Engineer: The target is a DUF493 domain-containing protein from Bdellovibrionales, possibly one domain of it: MRGSMLKDEELATLKKLLETQYQWPCRYLFKFIVPHNQVPKVKALFPGEDIQLKASRNGNYVGLTVNIHLESADVVIAIYQKASQIKGLISL

The starting nanobody is: QVQLVESGGGLVQAGGSLRLSCAASGITFILDLMAWYRQDPGKQRALVARILRNGLTNYDDSVKGRFTISRDNAKNTVHLQMNSLKPEDTAVYYCNAYDYEEVAIYWGQGTQVTVSS

Structure prediction before any mutation:
Amino acid sequence: MRGSMLKDEELATLKKLLETQYQWPCRYLFKFIVPHNQVPKVKALFPGEDIQLKASRNGNYVGLTVNIHLESADVVIAIYQKASQIKGLISL
Amino acid sequence: QVQLVESGGGLVQAGGSLRLSCAASGITFILDLMAWYRQDPGKQRALVARILRNGLTNYDDSVKGRFTISRDNAKNTVHLQMNSLKPEDTAVYYCNAYDYEEVAIYWGQGTQVTVSS
Repeated sequence: MRGSMLKDEELATLKKLLETQYQWPCRYLFKFIVPHNQVPKVKALFPGEDIQLKASRNGNYVGLTVNIHLESADVVIAIYQKASQIKGLISL
Repeated sequence: QVQLVESGGGLVQAGGSLRLSCAASGITFILDLMAWYRQDPGKQRALVARILRNGLTNYDDSVKGRFTISRDNAKNTVHLQMNSLKPEDTAVYYCNAYDYEEVAIYWGQGTQVTVSS
């Protein structure tokens, strides 16, 4: 969980990994875990996309998987930055 | 049943070092994220450092350059090397892990770190 902006060195490391491990454009797999009450905020990041949901054993958390076609590593990073503003969200 | 077991806490003089370790048992797959949190009396737990399966790390600004997080994916073990310790590093440190397959969040019981001046 992050309550502040991602650090520049963390973003650069992520971008290099995305550019070396993927050929863009391609399908990218996001995995998030959020408190149950934050699910609508995650869905809002991906309008019109199919999102696979699964609940934790006690229902307090939800895992979300989004498989989406994206043009570049920069779009992936922008999505992670927006996601980081969601309270209690963990990006995997 | 998944359990996280911390070790390596204790009393150390300022300027000293400690190495915290946390092992996950009861699991046969690689945990997606492992982390260390700290808790001061009367406060909420705060992130100290985290490390993803792929090795990406994040540190709280107060520990950057002094603490190093590392993990052994095959053993689901995470370590926190704490150097140049200061009295303000005194806290209970908790191991934390996230498992996407079960949508589960695991916590250890905590280990006390006390840094004397």

How does it sit?

Analyst: The structures are predictions, and every effect on binding comes from a computed assessment of the interface rather than an experiment. Numbering is sequential along each chain, not by an antibody scheme.

In CDR3, Y100 and V103 lie against the target's strands, Y98 meets target I90, and I105 meets target Y61. CDR1's D32 and L33 rest on target L92. CDR2's N58 hydrogen-bonds to target E10, while framework D61 and K64 form salt bridges with target K7 and E9.

Engineer: What does D99N/Y100L/E101K do in CDR3?

Analyst: Predicted affinity is much lower, and the mutant has no reliable pose. Originally, D99 grazes target I33, E101's backbone bonds to target K54, and Y100 packs across the strands, hydrogen-bonding to target L64 and T65. Leucine may fill that site poorly, but both charge changes could also matter.

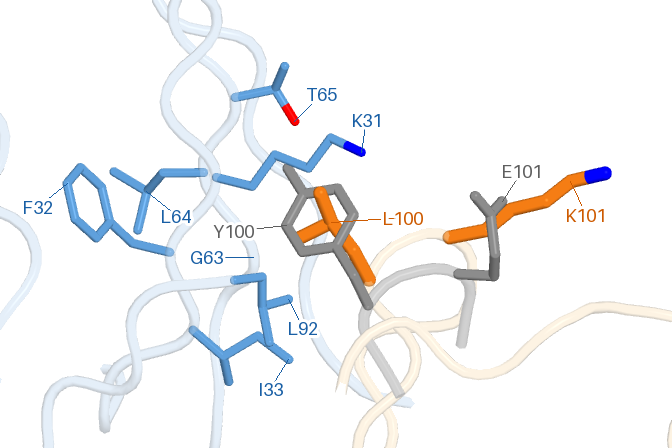
Y100L and E101K are shown near target K31, I33 and T65, with old side chains gray, new ones orange and target residues blue. Dashes in these pictures mark polar contacts in a single prediction; a bond that most other predictions lack is treated as absent in the text.

Engineer: And D32Y/V103L?

Analyst: This also gives much lower predicted affinity, with no dependable placement. Binder D32 normally touches target L92, and V103 nestles against target K54 to S56 and Y61 to G63. Both replacements are larger, so crowding is plausible.

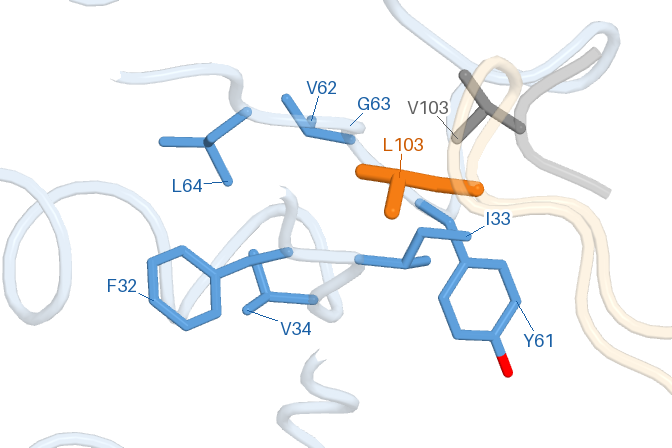
V103L is laid onto the earlier pose beside target I33, Y61 and G63.

Engineer: What about Y100M alone?

Analyst: Predicted affinity is higher, making this the best design so far. Methionine gives up tyrosine's hydrogen bonds but still contacts target K31, I33, G63 and L92, suggesting that flexible hydrophobic packing suffices here. Binder L52 also reaches target L92, although binder R53 approaches the similarly charged target K31.

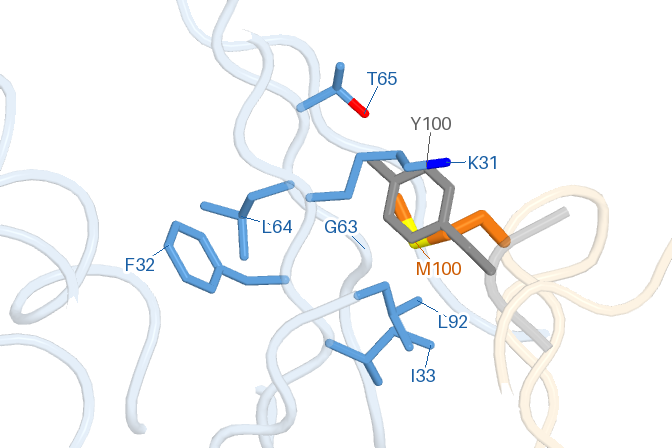
Y100M is shown among target K31, I33, G63 and L92.

Engineer: What happens on adding L52R/N58A/E101R?

Analyst: The mutant has higher predicted affinity, and all three substitutions carry forward. In CDR2, position 52 trades packing on target L92 for a salt bridge to target E10 and a hydrogen bond to target S91's backbone. Position 58 remains marginal, and R101 keeps the backbone bond to target K54. Binder L56 also gains contact with target T13. The new charge pair is a likely contributor, though it is not isolated.

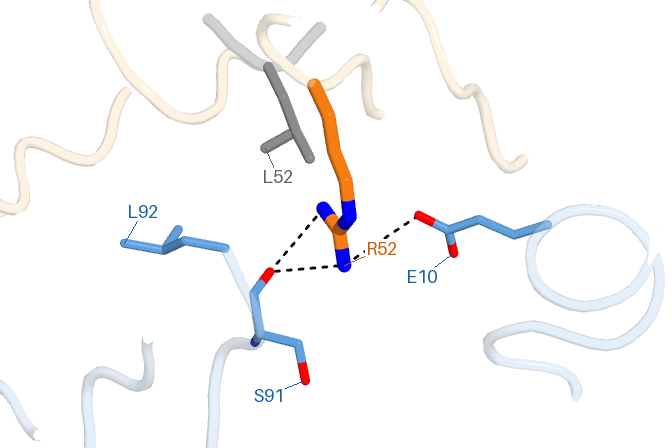
L52R appears with target E10, S91 and L92.

Engineer: How does L33Q/I105Y fare?

Analyst: It is much lower in predicted affinity. Binder L33 and I105 had rested on target L92 and Y61. In a shifted pose, Q33 and Y105 bond to the backbones of target P47 and A44, and binder K64 loses its salt bridge. The new bonds apparently cannot make up for the old arrangement.

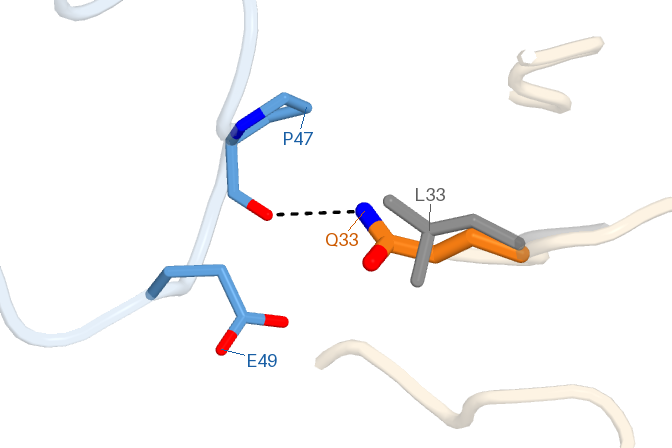
L33Q is shown near target P47 and E49, with the old binder laid onto the new pose.

Engineer: And T57I/Y59H in CDR2?

Analyst: Predicted affinity comes out higher, so both are kept. Position 57 only brushes target E9 and E10 before and after. Y59 hardly reached target E9, whereas H59 bonds to it through its own backbone, so any benefit there may come from how the loop sits.

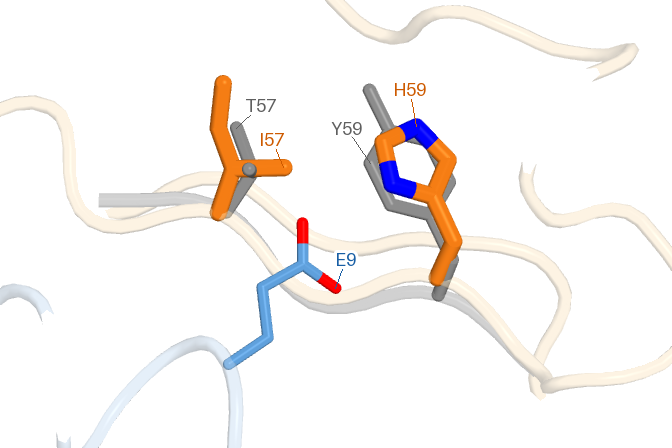
Y59H and T57I are drawn beside target E9.

Engineer: What does I105V do?

Analyst: It lowers predicted affinity and is set aside. Isoleucine reaches target Y61, but valine, one carbon smaller, holds no steady contact. Binder R53 also moves close to target K31, so lost packing and charge repulsion may both contribute.

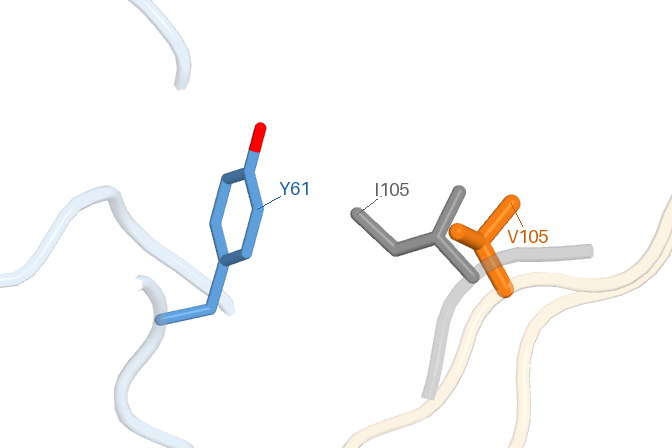
I105V is shown with target Y61.

Engineer: What about L33F/Y98P/I105V?

Analyst: Together they give higher predicted affinity and become the best design so far. Position 33 moves from target L92 to S4 and I90, while position 98 moves from target I33 and I90 to L92. Position 105 exchanges target Y61 for M1. Binder R50 gains a hydrogen bond to target S4, and R52 packs against target L6. Engaging the target's N-terminal loop may explain why valine is tolerated in this company.

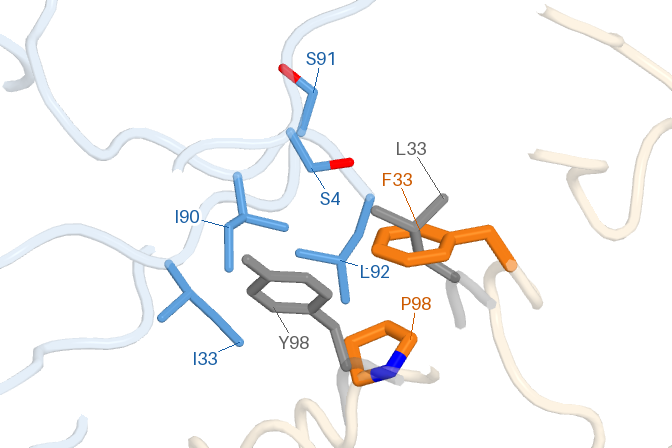
Y98P and L33F appear among target S4, I33, I90 and L92.

Engineer: And V103N?

Analyst: Predicted affinity is much lower, and no convincing pose emerges. Valine fits against target I33, K54 to S56 and Y61 to G63. Asparagine is similar in size but polar, and burying its amide without partners is probably costly.

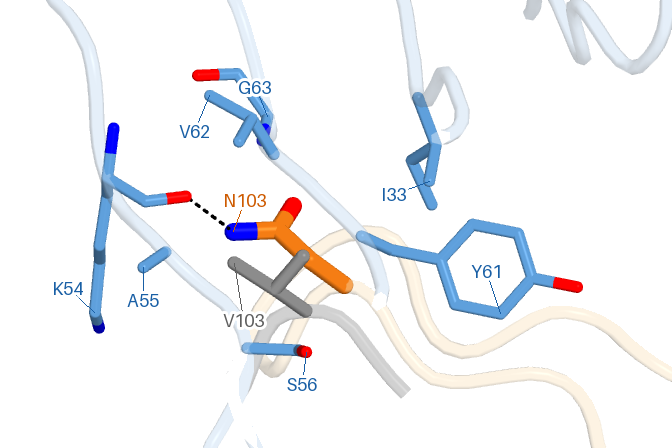
V103N is shown against target I33, A55, Y61 and G63.

Engineer: How about R52S/V103S?

Analyst: That pair has much lower predicted affinity, and the nanobody shifts. S52 contacts target L92 in place of arginine's partners, target L6, E10 and S91. S103 leaves valine's strand site and merely grazes target R57. Binder D32 also loses a salt bridge to target K31. Two anchors seem to go at once.

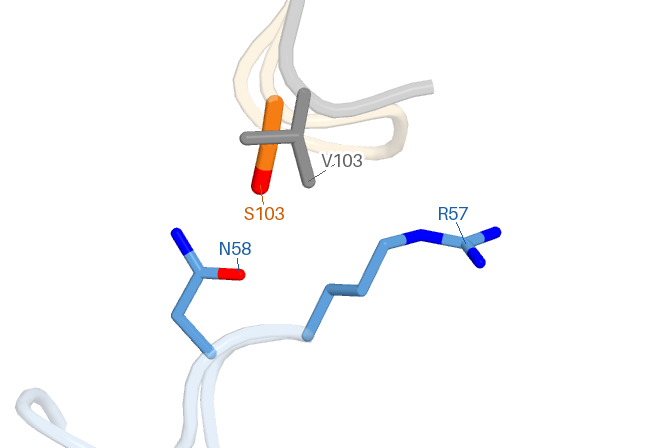
V103S is drawn near target R57 and N58, with the old binder laid onto the new pose.

Engineer: What does R52N do by itself?

Analyst: It leaves predicted affinity much lower, without a trustworthy pose. Short, neutral asparagine cannot form the salt bridge to target E10 and probably cannot span target L6 and S91. This supports a role for arginine itself.

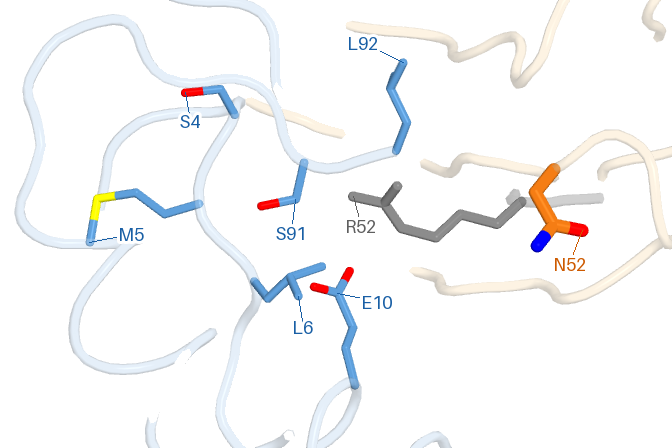
R52N appears with target L6, E10 and S91.

Engineer: And F33L/A58S/H59Y?

Analyst: Predicted affinity is lower. L33 loses phenylalanine's packing on target S4 and I90, and S58 only skims the target K7, E9 and E10 patch where alanine now sits. Position 59's backbone bond switches from target E9 to K7, and binder R50 loses target S4. Looser packing may be responsible.

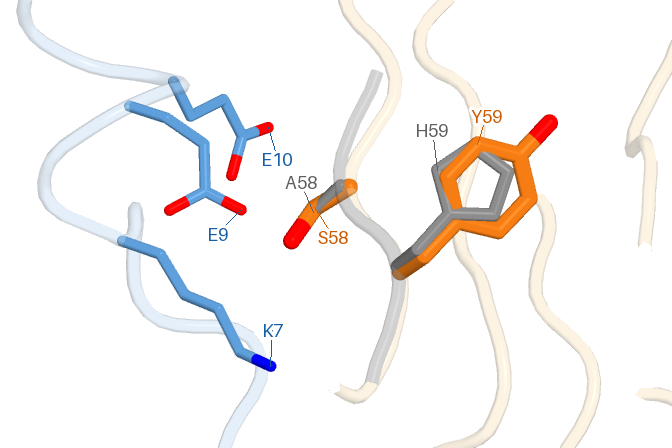
A58S and H59Y are shown by target K7, E9 and E10.

Engineer: What comes of D32G/R50P/L56F?

Analyst: Much lower predicted affinity, with no settled pose. The substitutions remove two salt bridges, binder D32 to target K31 and binder R50 to target E10. They also put a ring where L56 lies against the target helix at E10, T13 and L14. Proline could distort the binder's backbone too, but these effects cannot be separated.

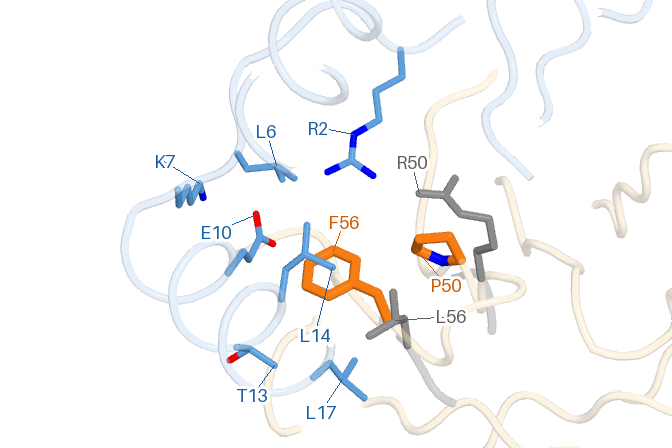
L56F and R50P appear near target L6, E10, T13 and L14.

Engineer: How about L56V/I57T/A58G?

Analyst: Predicted affinity is essentially unchanged, so the best design so far stands. V56 keeps leucine's helix contacts, T57 turns a glancing contact with target E9 into a hydrogen bond, and G58 gives up alanine's packing. Gains and losses may cancel.

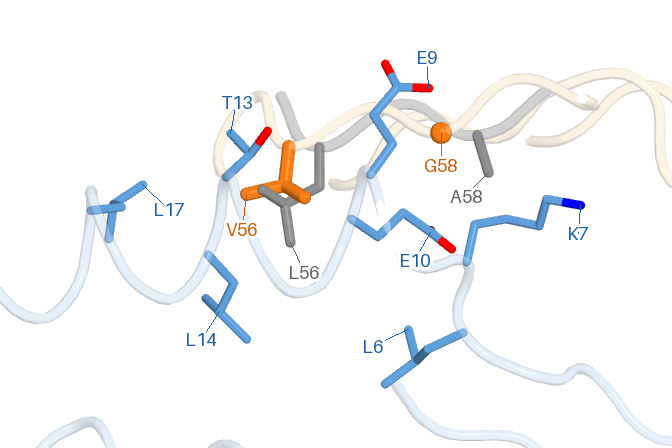
L56V and A58G are drawn with target K7, E9, E10, T13 and L14.

Engineer: And R50T/L56I/V103L?

Analyst: Here predicted affinity is much lower, and the placement is uncertain. Threonine lacks the charge and reach of R50, which engages target S4, M5 and E10. I56 alters the branching against the helix, and L103 may crowd the strands. Both mutants containing V103L fare badly, but neither isolates it.

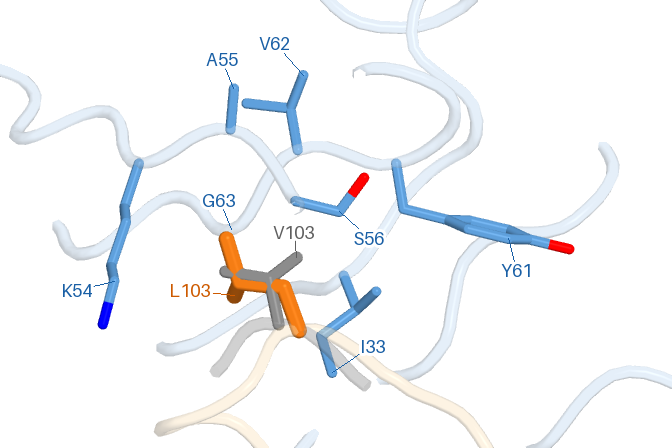
V103L is shown among target I33, K54, Y61 and G63.

Engineer: What about R52D/L56N/I57T?

Analyst: The mutant's predicted affinity is much lower. The pose moves, and none of the new residues holds a steady contact. Aspartate probably repels target E10, arginine's former partner, while asparagine removes leucine's hydrophobic surface from the helix. I57T was tolerated earlier, making it a less likely cause.

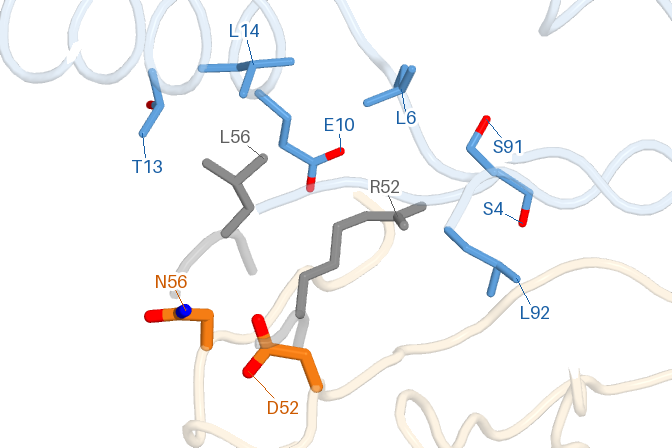
R52D and L56N appear with target E10, T13, L14 and S91.

Engineer: Which design is best overall?

Analyst: The one carrying L33F/L52R/T57I/N58A/Y59H/Y98P/Y100M/E101R/I105V, with a confidently modelled interface and much higher predicted affinity than the start: QVQLVESGGGLVQAGGSLRLSCAASGITFILDFMAWYRQDPGKQRALVARIRRNGLIAHDDSVKGRFTISRDNAKNTVHLQMNSLKPEDTAVYYCNAPDMREVAVYWGQGTQVTVSS

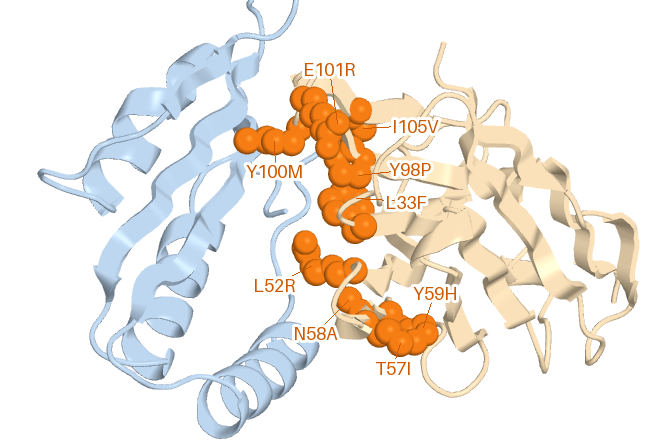
The final complex shows the target in pale blue and the binder in pale orange, with changed side chains as orange spheres.

Engineer: So what does this target want from a binder?

Analyst: The predictions favor hydrophobic side chains against its strands: flexible methionine at binder position 100 and compact valine at 103. At its acidic helix they favor positive charge, with binder R50 and R52 pairing with target E10 and binder K64 with target E9, plus an aliphatic residue at binder position 56. Binder D32 complements target K31, while F33, P98 and V105, favored as a group, cover the target's two ends.

They argue against polar residues at 103, and probably larger ones, against replacing R52 with short neutral or acidic side chains, and against shortening I105 on its own.